Student: The target is a DUF3892 domain-containing protein from Micrococcales, and the binder is a nanobody.

Target: MGTKMSIEITHVRYGSTRKTEDEIVRYKWHSNETSESGENDKSSLVAWVEDDGKAYVGSGSGRSQVGVVKPSNAQAYLRTYADGQWNNNLLSLPTF

Starting nanobody: EVQLVESGGGVVQPGGSLRLSCAASGFTFSIYVMYWYRQAAGIERELIASISPKGSIDYVKSVKGRFTISRDNSENTMYLQMNSLRAEDTGLYYCATKDARKLLPDGKMHWGQGTLVTVSS

Where is the site?

Tutor: It centres on the target's helix running from K42 towards D51, with nearby strand residues such as W29 and D41 and a loop bearing Q75. Numbering is sequential along each chain, not by an antibody scheme. All structures and binding effects here are computed, not measured.

Student: Is binding tighter or looser after R101W+P105Q in the nanobody?

Tutor: Looser, by prediction. In CDR3, R101 grazes target K4, W48 and D51, while P105 skims target W29, S37 and G38. The mutant cannot be placed reliably, and such faint contacts don't explain why. The starting design remains the parent, the one we build on.

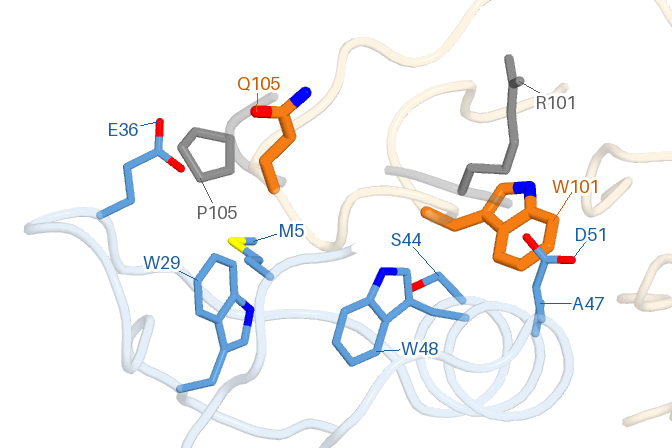
R101W+P105Q is overlaid on the parent's pose near target W29, W48 and D51, with old side chains gray, new ones orange and target residues blue. Only one of the repeated predictions is pictured each time, with dashes for its possible hydrogen bonds; some don't hold up in repeat predictions, and the text doesn't count them.

Student: True or false: S50L+S52L would boost affinity.

Tutor: False; predicted affinity goes down. In CDR2, S50 hydrogen-bonds to target S43, while S52 bonds to target E50 and rests against A47. No dependable pose emerges, plausibly because leucines add bulk and remove both hydroxyls.

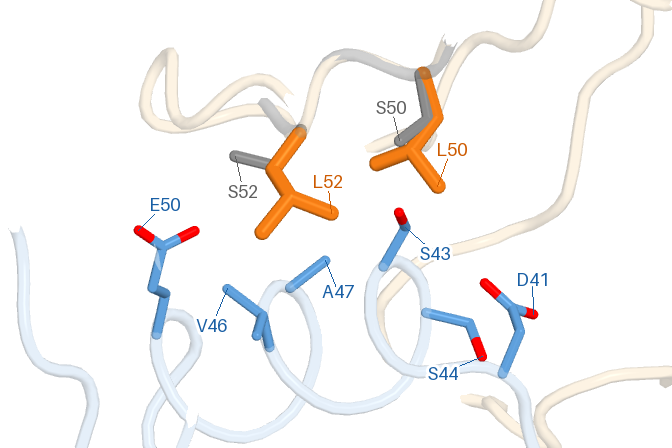
S50L+S52L is overlaid on the parent's pose near target S43, A47 and E50.

Student: Does Y35Q+L104G improve binding, or is it a liability?

Tutor: It improves modelled binding and becomes the parent. In CDR1, Y35 only brushes the target, whereas Q35 hydrogen-bonds to target D41 and S43. In CDR3, G104 stays in light contact with target W29 and N40, adding E36. Binder K64 also meets target Q75. Neither substitution can take sole credit.

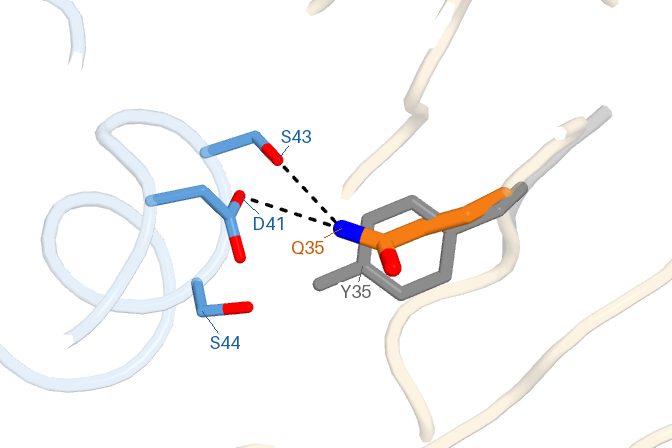
Y35Q is shown with target D41, S43 and S44.

Student: Tighter or looser after Y59S+R101F?

Tutor: Much looser in the prediction, with no trustworthy pose. CDR2's Y59 bonds to target Q75 through its backbone, which serine could also do, and R101 makes only glancing contacts. The size of the loss is unexplained.

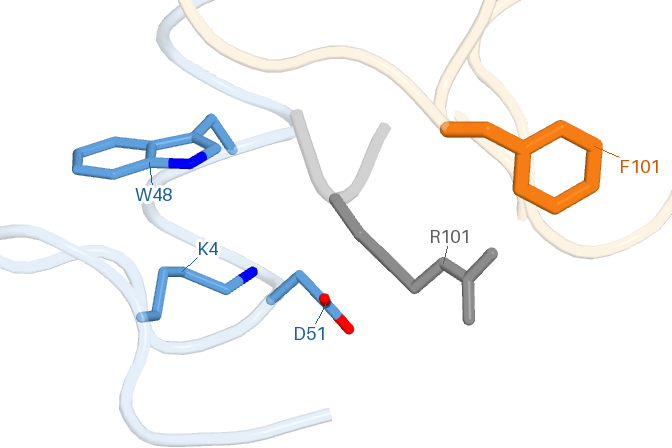
R101F is overlaid on the parent's pose near target K4, W48 and D51.

Student: True or false: S50I+R101G would raise affinity.

Tutor: False; computed affinity falls steeply, and the binding mode is uncertain. Isoleucine cannot reproduce the S50 hydrogen bond to target S43, and glycine may make CDR3 floppier. Either could be responsible.

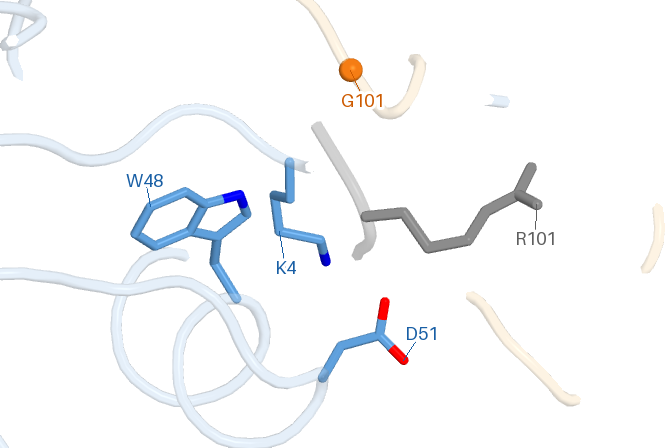
R101G is overlaid on the parent's pose beside target K4, W48 and D51.

Student: Does S56W help binding, or is it a liability?

Tutor: It's a severe predicted liability. CDR2's S56 hydrogen-bonds to target E50, as binder S52 and K54 do. The mutant has no reliable pose, which suggests that a large indole cannot replace a small hydroxyl in this cluster.

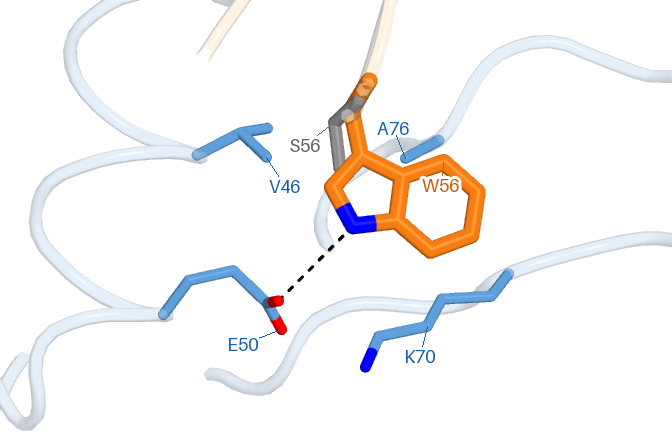
S56W is shown with target V46, E50, K70 and A76.

Student: Tighter or looser with L103P+P105S?

Tutor: Far looser, as modelled, with no convincing placement. CDR3's L103 nestles among target I7, W29, N40, L45 and W48, a largely hydrophobic patch, while P105 leans on target E36. Proline at 103 probably fills that patch poorly and constrains the backbone, though P105S may contribute.

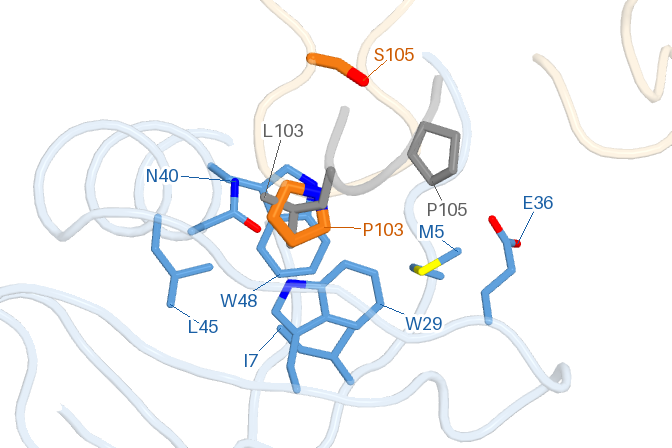
L103P+P105S is shown with target I7, W29, E36 and W48.

Student: True or false: Y59H+L103F would strengthen binding.

Tutor: False; expected affinity drops sharply, and the pose is unresolved. Phenylalanine is hydrophobic, but its rigid ring may not fit where leucine lies against target W29 and W48. Y59, whose backbone bonds to target Q75, changes too, so this pair alone cannot assign blame.

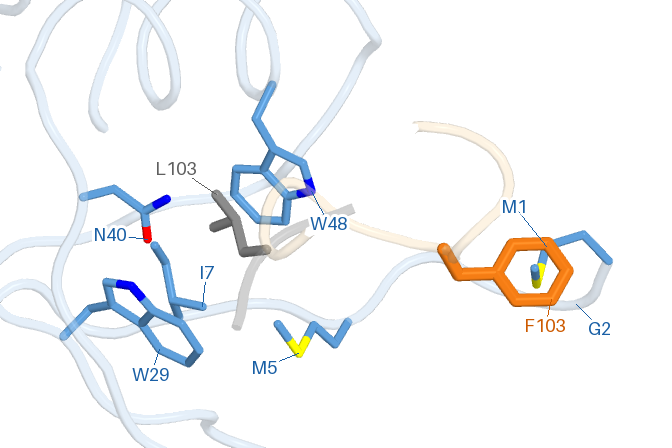
L103F is overlaid on the parent's pose near target I7, W29 and W48.

Student: Is S52N+I57V an improvement or a liability?

Tutor: A major liability, by prediction, leaving no dependable pose. Asparagine is polar, but its longer side chain may not match serine's fit against target A47 and E50. CDR2's I57 only skims target Q75 and A76, although its shortening could matter too.

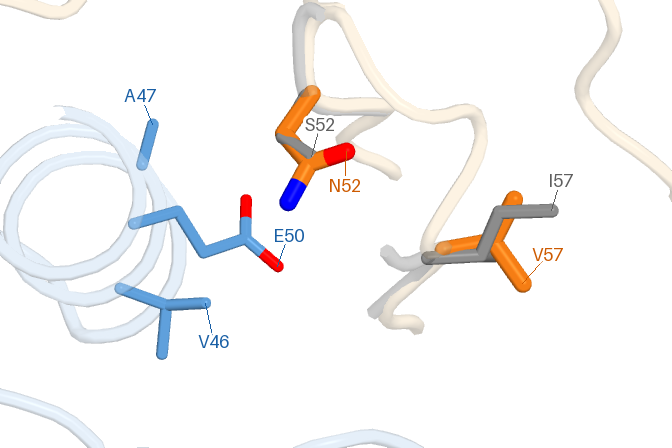
S52N+I57V is overlaid on the parent's pose near target V46, A47 and E50.

Student: Tighter or looser after Q35Y+S52T?

Tutor: Tighter in the model, so this is the new parent. The restored Y35 lacks glutamine's bond to target S43, but both hydrogen-bonds to and presses against target D41. T52 keeps serine's contacts with target A47 and E50 while adding a methyl group. Binder K98 gains a salt bridge to target D41 and binder Y59 settles against target Q75, while binder L47 leaves D41. The two substitutions' effects can't be separated.

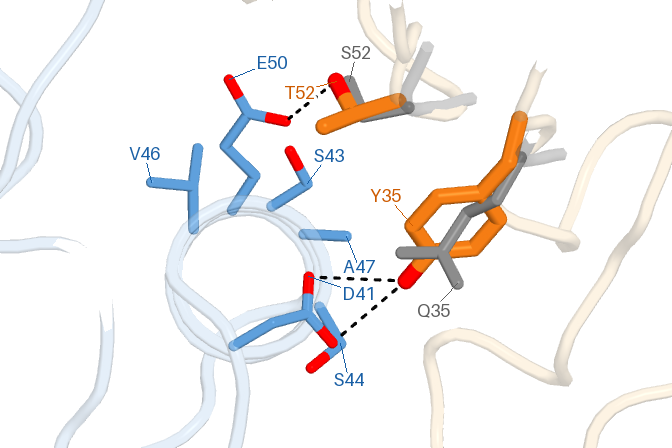
Q35Y+S52T is shown with target D41, S43, A47 and E50.

Student: True or false: S50H+T52V would boost affinity.

Tutor: False; predicted affinity goes far down, and the pose shifts. H50 trades the bond to target S43 for one to E50 and contact with A47. V52 touches those two residues but has no hydroxyl to offer. Binder Y35 loses target D41, and binder K54 loses its bond to the target's E50 backbone. New packing elsewhere apparently cannot compensate.

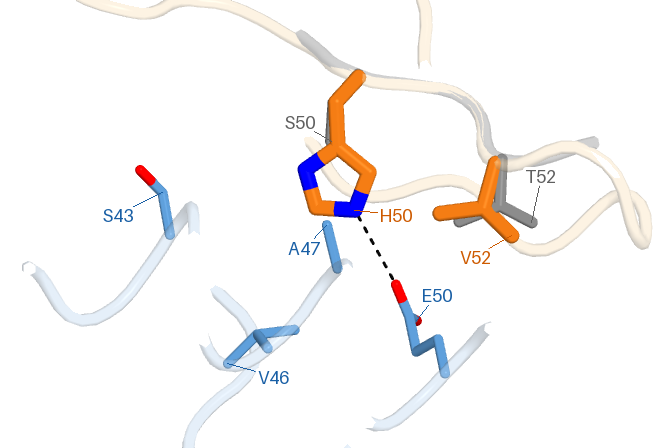
S50H+T52V is shown with target S43, A47 and E50, the parent overlaid on the new pose.

Student: Does R101Y improve binding, or is it a liability?

Tutor: It's a liability in the calculation. Tyrosine lies against target D51, which arginine only grazes, so closer contact is no guarantee of improvement. Perhaps arginine's positive charge complements that aspartate at a distance, which would also fit the mutants carrying tryptophan, phenylalanine or glycine here.

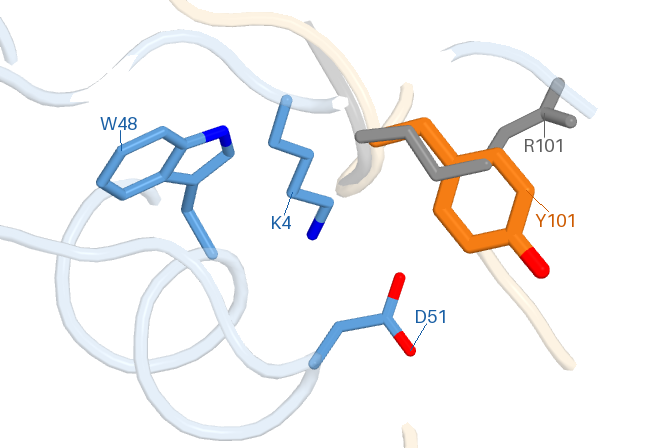
R101Y is shown with target K4, W48 and D51.

Student: Tighter or looser with Y59H alone?

Tutor: Tighter, by prediction, and it is carried forward. H59 gives up the backbone bond and most contact with target Q75, which binder K64 also leaves. However, binder I57 gains a backbone-to-backbone hydrogen bond with target A76, and binder Y35 meets target S43. The smaller ring may let CDR2 settle better. This also points to L103F as the trouble in Y59H+L103F, although the parent differs.

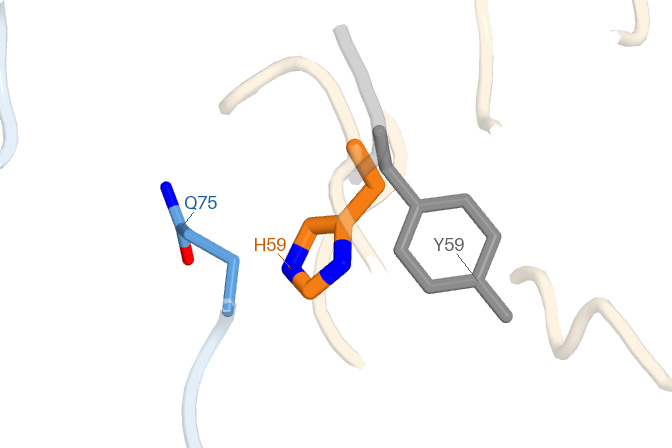
Y59H is shown with target Q75.

Student: True or false: S50H+D58E would increase affinity.

Tutor: False; modelled affinity plunges, with no credible pose. In the parent, S50 bonds to target S43, and CDR2's D58 forms a salt bridge with target K42. Glutamate keeps the charge but may overreach, while histidine may crowd position 50.

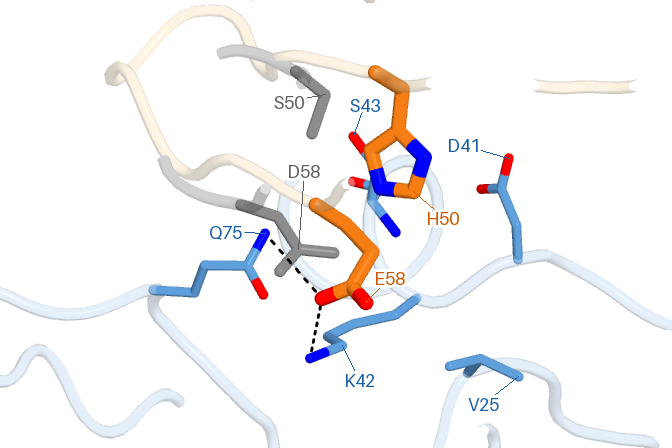
S50H+D58E is shown with target D41, K42, S43 and Q75.

Student: Does S50N+G104S help or hinder?

Tutor: It is predicted to hinder greatly, and the placement is uncertain. Asparagine may disturb the S50 bond to target S43. G104 now bonds through its backbone to target N40, and serine might alter that geometry. Still, the starting design accommodates leucine there, so bulk at 104 is a weak explanation.

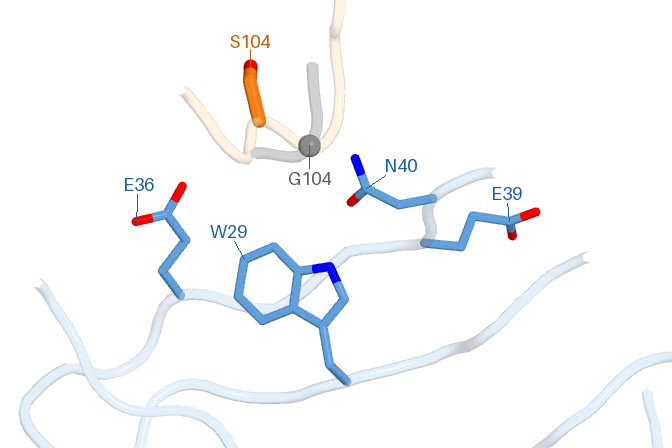
G104S is shown with target W29, E36, E39 and N40.

Student: Tighter or looser after Y35E?

Tutor: Much looser, as computed. Tyrosine hydrogen-bonds to target D41, whereas glutamate puts a negative charge beside that aspartate. E35 does bond to target S43, but binder S50 loses its own bond there. Repulsion probably outweighs the contacts gained elsewhere.

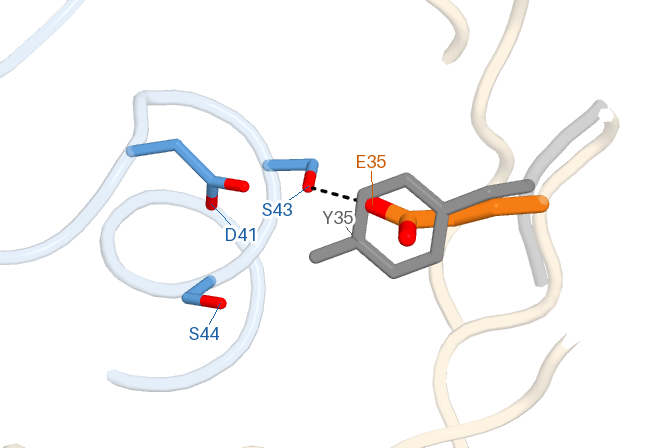
Y35E is shown with target D41, S43 and S44.

Student: True or false: Y35A+S56D would boost affinity.

Tutor: False; predicted affinity falls a long way, without a reliable pose. Alanine cannot supply tyrosine's hydrogen bond to target D41, and aspartate replaces a donor to target E50 with a like charge. Both are plausible causes.

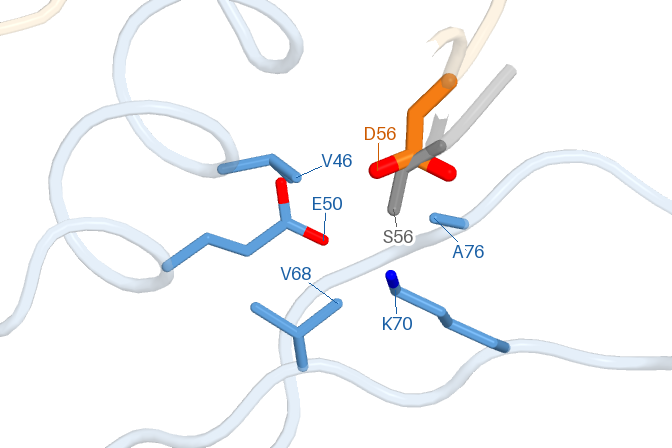
S56D is shown with target V46, E50 and K70.

Student: Does A100P improve binding, or is it a liability?

Tutor: It's a large liability in the model. CDR3's A100 brushes target A47 and W48, and proline sits more firmly on A47. But binder K98 loses its salt bridge to target D41, binder I57 its bond to target A76, and binder Y35 its contact with target S43. Binder D106 pairs with target R26 yet also nears the like-charged D41. Proline's rigidity may be reshaping the loop at the wider interface's expense.

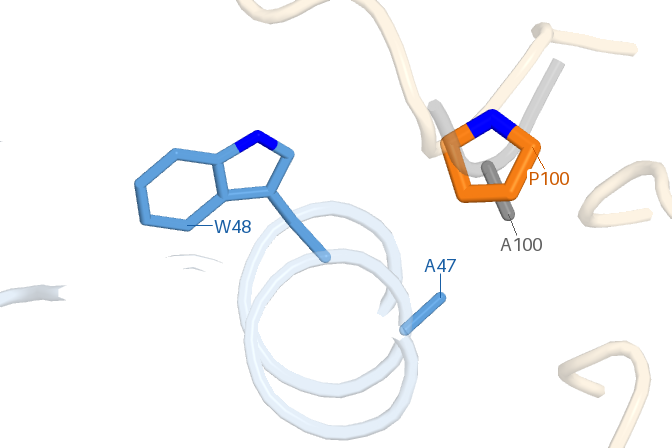
A100P is shown with target A47 and W48.

Student: Which design comes out best overall?

Tutor: The one carrying S52T+Y59H+L104G, with tyrosine back at 35. It is predicted to bind far better than the start, and its interface is modelled with confidence.

Final nanobody: EVQLVESGGGVVQPGGSLRLSCAASGFTFSIYVMYWYRQAAGIERELIASITPKGSIDHVKSVKGRFTISRDNSENTMYLQMNSLRAEDTGLYYCATKDARKLGPDGKMHWGQGTLVTVSS

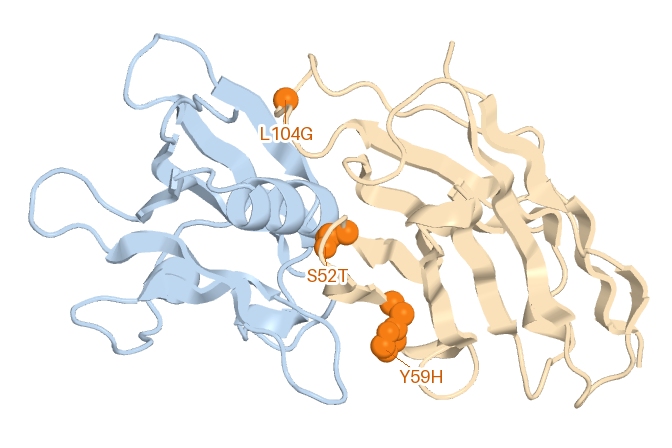
The final complex shows the target in pale blue and the binder in pale orange, with side chains that differ from the start as orange spheres.

Student: So what does this target want from a binder?

Tutor: The predictions favor small hydroxyl side chains facing its helix: binder S50 for target S43, and binder T52 and S56 for target E50, supported by binder K54. Every mutant replacing S50 fares worse, though each carries a second substitution. At binder position 35, they favor an uncharged hydrogen-bond donor for target D41, such as tyrosine or glutamine.

The favored design also pairs charges, binder K98 with target D41 and binder D58 with target K42, and sets binder L103 into the hydrophobic patch around target I7, W29 and W48. The backbones of binder I57 and G104 bond to target A76 and N40, respectively. Histidine is preferred to tyrosine at 59, and arginine to tyrosine at 101, despite making less contact.

The predictions argue against bulk at binder position 56, negative charge at 35 and proline at 100. Less directly, from paired substitutions, they discourage losing the hydroxyl at 50 or 52, placing an acid at 56, and exchanging L103 for proline or phenylalanine.